Client: The target is the glycerol operon regulatory protein from Eubacteriales. Where does my 89-residue minibinder sit on it?

Target: MKSERDNVVQSLDRALDILEELSRHESGLGVTEIGSIVGLHKSTVHRLLHTLMLRGYVEKKNDTEKYRLGLKLISLGQARLDSMEIRSEARPFLQELMEQTQEAVHLCLWENGKVVYIDKVESRNSVLMYSRIGRVAPIHCTGVGKVIAAFQPEAEVIKIIKESGLVYKTDKTITQLDKLLKHFEEIRRQGYAIDDEEHDPGLRCVAAPVRDYKGNVIASISVAGPTIRVTKDRIEKELATMLIETANKISRQLGYRQ

Starting design: GRTLTVEIEANLDGRLRTLTGVAEENPDGTFTVIFDLLDEEGRPLSPAVRARLREEDGRLRLEEVVVLNVDDPRASDVARRVHEEFTRR

Consultant: Mainly along a target loop and its flanking helices. All structures and binding effects here are predictions from modelled interfaces, not measurements.

Client: What does V70I+H83M do to the binder?

Consultant: V70 rests against target I161, L166 and L177, while H83 touches target Y168 and hydrogen-bonds to the K169 backbone. The mutant ranks far lower. I70 keeps valine's contacts, but M83 loses the hydrogen bond, and binder D71 loses its salt bridge to target K162. Those polar losses may explain the drop.

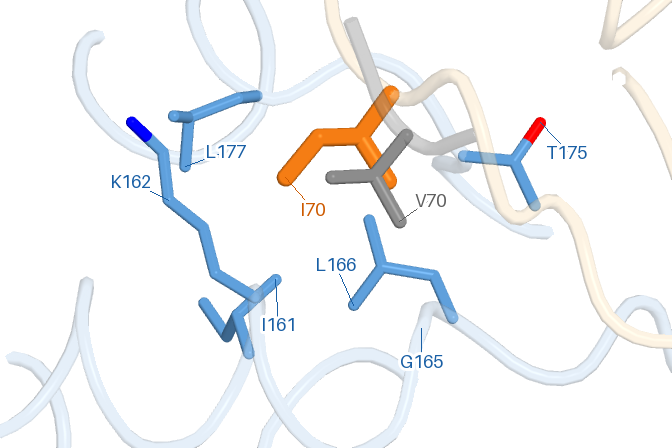
V70I beside target I161, K162, L166 and L177, with the old side chain gray, the new one orange and target residues blue. Dashes in these pictures mark polar contacts in a single prediction; only those that persist from model to model count as bonds in the text.

Client: And R80F+H83F?

Consultant: Both original residues reach from the binder's helix to target Y168. This is expected to be a far weaker binder. It has no reliable placement, so any reason is tentative, but phenylalanine cannot supply histidine's hydrogen bond.

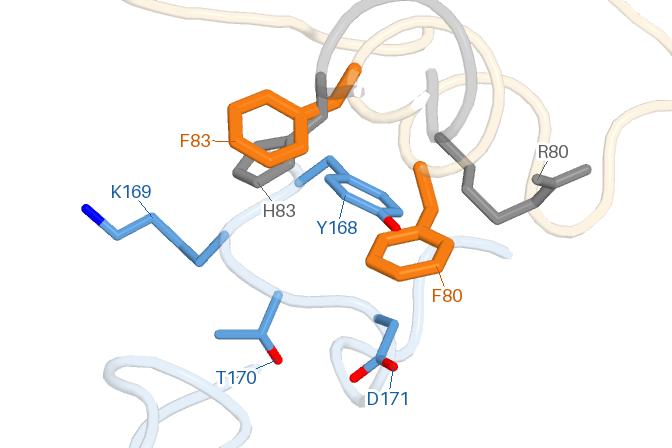
R80F+H83F laid onto the earlier pose, near target Y168 and K169.

Client: What about T30S+P73K?

Consultant: T30, in the third strand, has no lasting target contact; P73, in the helix, leans on target Q176. The pair is computed to be favorable and becomes the current lead. S30 stays off the target and K73 only grazes Q176, so contacts don't explain the gain.

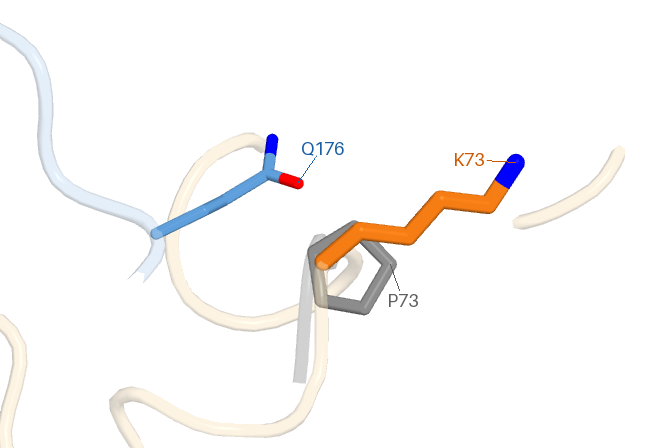
P73K beside target Q176.

Client: How does I34T+A48G fare?

Consultant: These positions, in the third and fourth strands, make no steady contact with the target. The mutant ranks higher, and both replacements are carried forward. Neither new residue engages the target; an effect through the binder's own fold is possible.

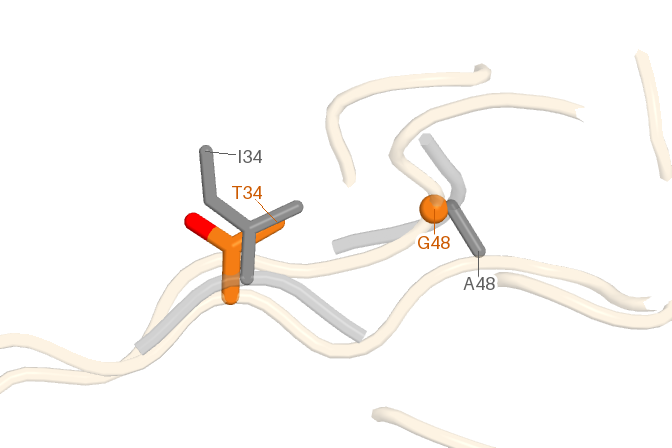
I34T+A48G, with no target residue close enough to draw.

Client: What happens with D71E+A79F?

Consultant: D71, in a loop, pairs with target K162, and A79 sits in the helix against target Y168. This mutant is predicted to bind far worse than the current lead. No dependable binding arrangement emerges. Phenylalanine may be too bulky for alanine's space, though the longer acid could also contribute.

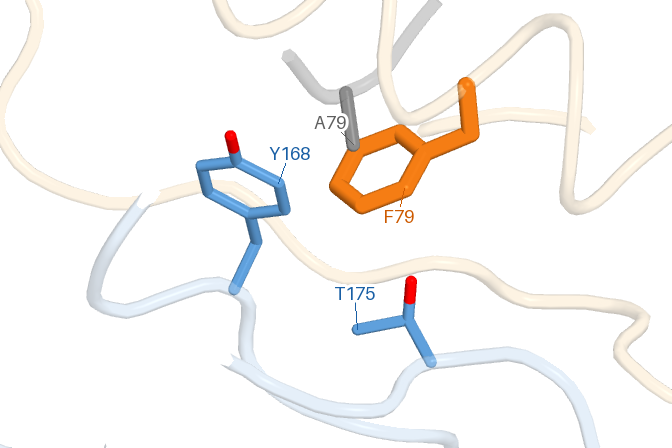
A79F laid onto the earlier pose, near target Y168 and T175.

Client: And D28F+R80Y?

Consultant: Loop residue D28 just brushes target H25, while R80 lies against target Y168. The change is computed to be strongly unfavorable. The binder shifts, neither new ring finds a steady contact, and binder P27 leaves target I37. Arginine's flexible chain may fit beside Y168 more easily than a rigid ring.

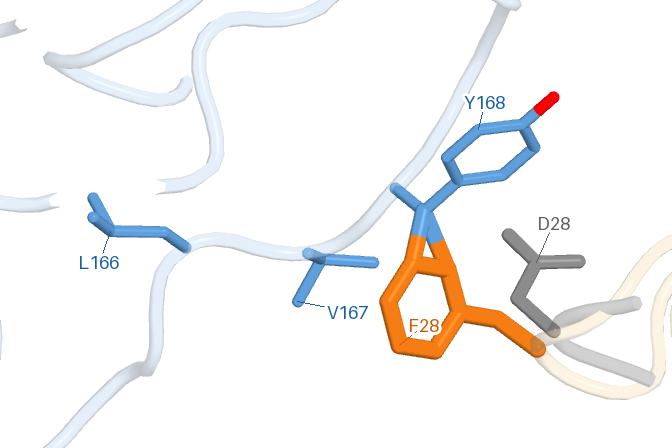
D28F with the old binder laid onto the new pose, near target L166, V167 and Y168.

Client: What of E64A+V70Y?

Consultant: E64, in the fifth strand, touches target V167. V70 nestles among target I161, K162, L166 and L177, bonding backbone to backbone with L177. The mutant ranks far lower. Its position on the target is uncertain. Tyrosine plausibly overfills that largely hydrophobic patch, and alanine offers V167 less surface.

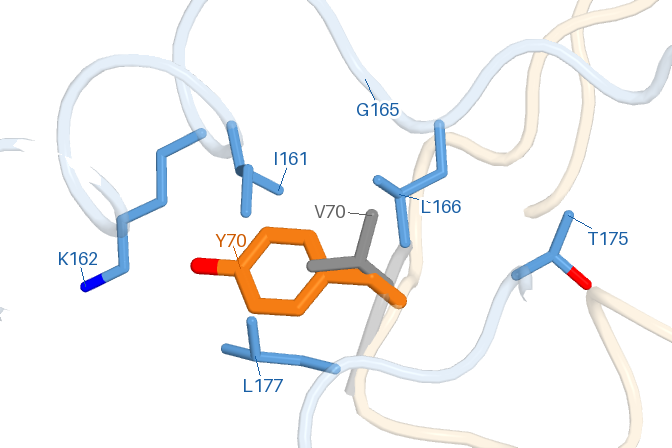
V70Y among target I161, K162, L166 and L177.

Client: How about V66A+T87R?

Consultant: V66, also in the fifth strand, covers target G165, L166 and V167; helix residue T87 has no regular target partner. This is expected to be a weaker binder. A66 reaches only V167, and R87 adds no stable contact. Binder R50 gains a hydrogen bond to the target S164 backbone, apparently too little to offset the lost packing.

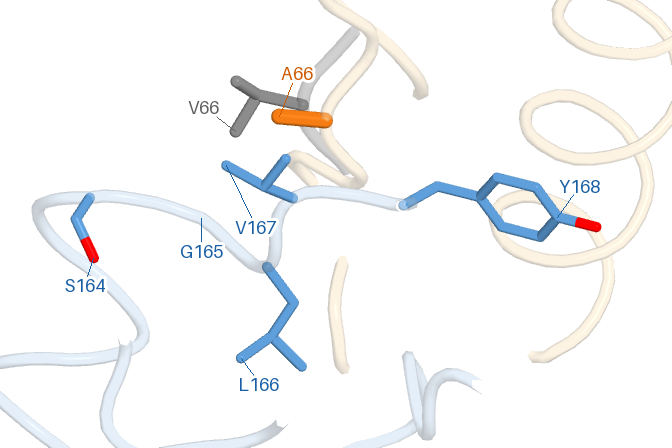
V66A against target G165, L166 and V167.

Client: What does V65Q+V70L+D71Y+K73R do?

Consultant: Strand residue V65 meets target Y168 through both packing and backbone hydrogen bonding. V70 occupies its hydrophobic patch, D71 pairs with target K162, and K73 skims target Q176. The combination is predicted to bind worse. Q65 and R73 preserve the old contacts. L70 keeps its backbone bond but packs against target G165 instead of L177. Y71 touches K162 and L177, trading the salt bridge for a hydrogen bond, and binder V66 loses target V167. Losing the charge pair may matter, but no replacement is isolated.

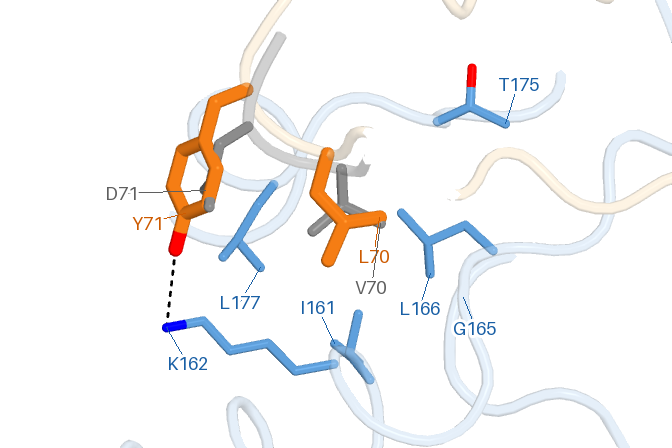
V70L+D71Y near target I161, K162, G165, L166 and L177.

Client: And A79Y+H83Q?

Consultant: A79 and H83 both contact target Y168, with H83 also bonding to the target K169 backbone. The mutant ranks far below the current lead. It cannot be placed with confidence. As with A79F, a large ring may crowd Y168, although both mutants carry another replacement.

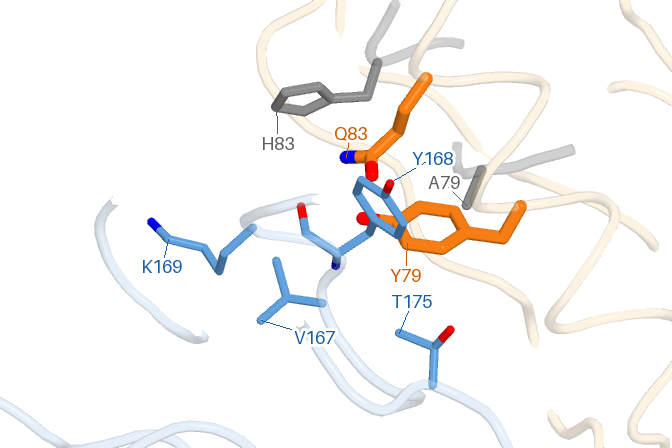
A79Y+H83Q laid onto the earlier pose, near target Y168, K169 and T175.

Client: What about L45T+K73P+D77E+F86Y?

Consultant: L45 in a loop and D77 and F86 in the helix lack steady target contacts, and K73 grazes target Q176. This mutant is predicted to bind better and becomes the current lead. The restored P73 only brushes Q176, and the others remain off the interface. Contacts leave the gain unexplained, though lysine at 73 is evidently dispensable.

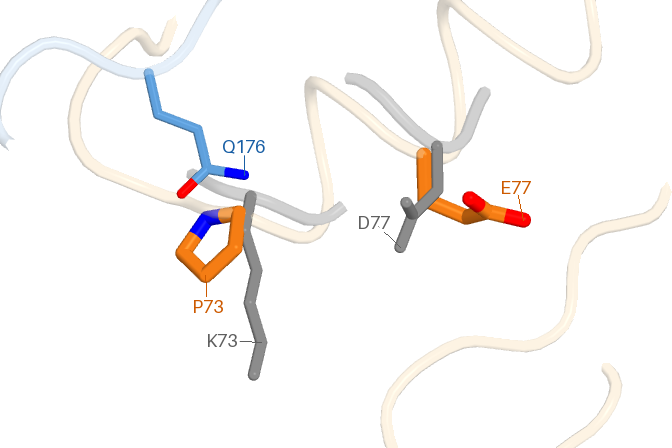
K73P+D77E near target Q176.

Client: How does P44E+S46R compare?

Consultant: Neither loop residue holds onto the target. The mutant ranks about the same, so the current lead stays. The new charges find no lasting target partner, and binder V70 loses its touch on target K162, suggesting that contact is minor.

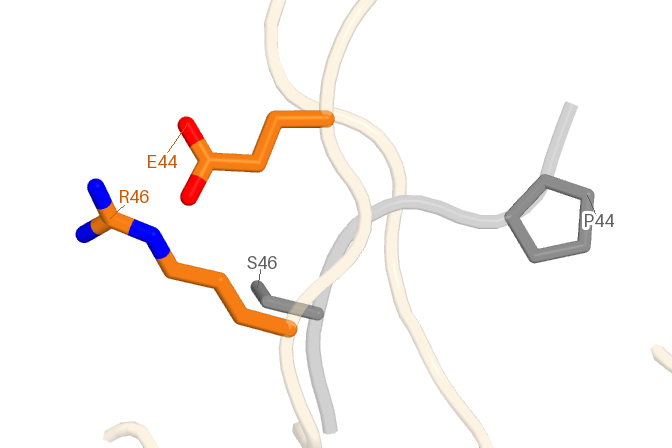
P44E+S46R with the old binder laid onto the new pose and no target residue near enough to draw.

Client: And V65R+D71E?

Consultant: V65 lies against target Y168, and D71 forms the salt bridge to target K162. The pair is computed to be highly unfavorable. R65 keeps valine's contacts and E71 keeps the bridge, but binder R80 and H83 no longer pack against Y168, and V70 loses K162. The long arginine may disturb the cluster around Y168, though D71E appears only in mutants that rank far lower and could share the blame.

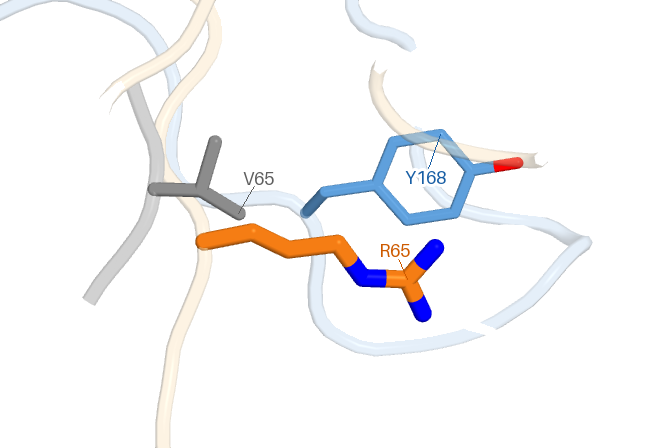
V65R beside target Y168.

Client: What happens with S76N+R80V?

Consultant: S76, in the helix, hydrogen-bonds to both the backbone and side chain of target T175, and R80 flanks target Y168. The result is expected to be a much weaker binder. N76 keeps only the side-chain bond. V80 still touches Y168, but binder H83 loses its bond to target K169, and V70 loses target K162. Serine's short reach probably lets the helix sit close.

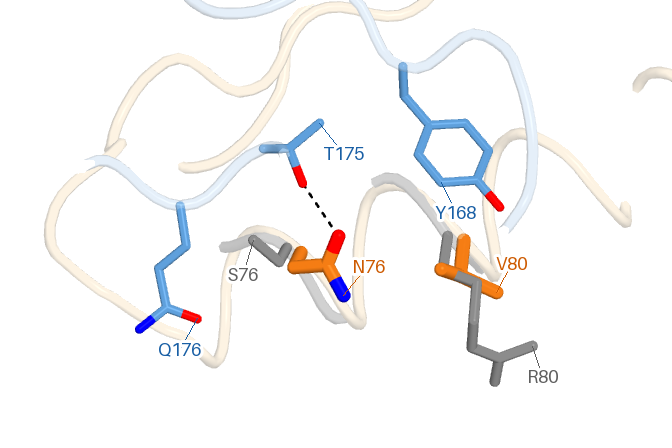
S76N+R80V near target Y168, T175 and Q176.

Client: Which design ranks highest overall?

Consultant: The one carrying T30S+I34T+L45T+A48G+D77E+F86Y. It ranks far higher than the start, with a confidently predicted interface.

Final design: GRTLTVEIEANLDGRLRTLTGVAEENPDGSFTVTFDLLDEEGRPTSPGVRARLREEDGRLRLEEVVVLNVDDPRASEVARRVHEEYTRR

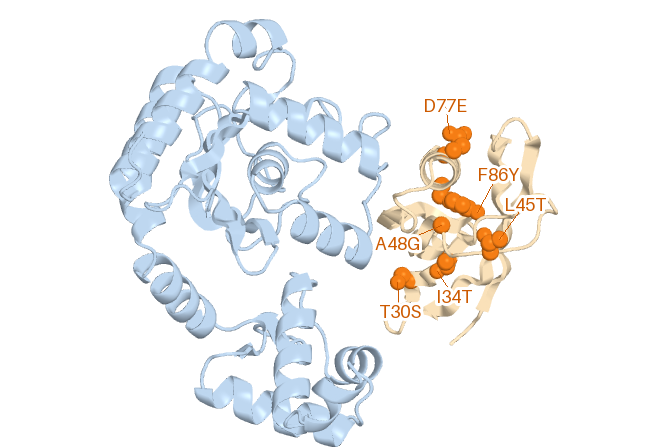
The final complex, with the target pale blue, the binder pale orange and side chains that differ from the start as orange spheres.

Client: So what does this target want from a binder?

Consultant: The predictions favor a strand paired with the target loop, binder V65 and V67 bonding through their backbones to target Y168 and L166, with V66 supplying hydrophobic cover. They favor a compact valine at binder position 70 against target I161, L166 and L177, and aspartate at 71 facing target K162. On the binder's helix, they favor a small hydroxyl at 76 for target T175, and small A79, flexible R80 and hydrogen-bonding H83 around target Y168.

Because replacements come in groups, these individual preferences are inferences. The predicted gains come from changes outside that core or at its edge. Within it, the predictions favor avoiding bulky rings at 70, 79 and 80, long polar side chains at 65, a trimmed side chain at 66, and loss of the polar contacts at 71, 76 and 83.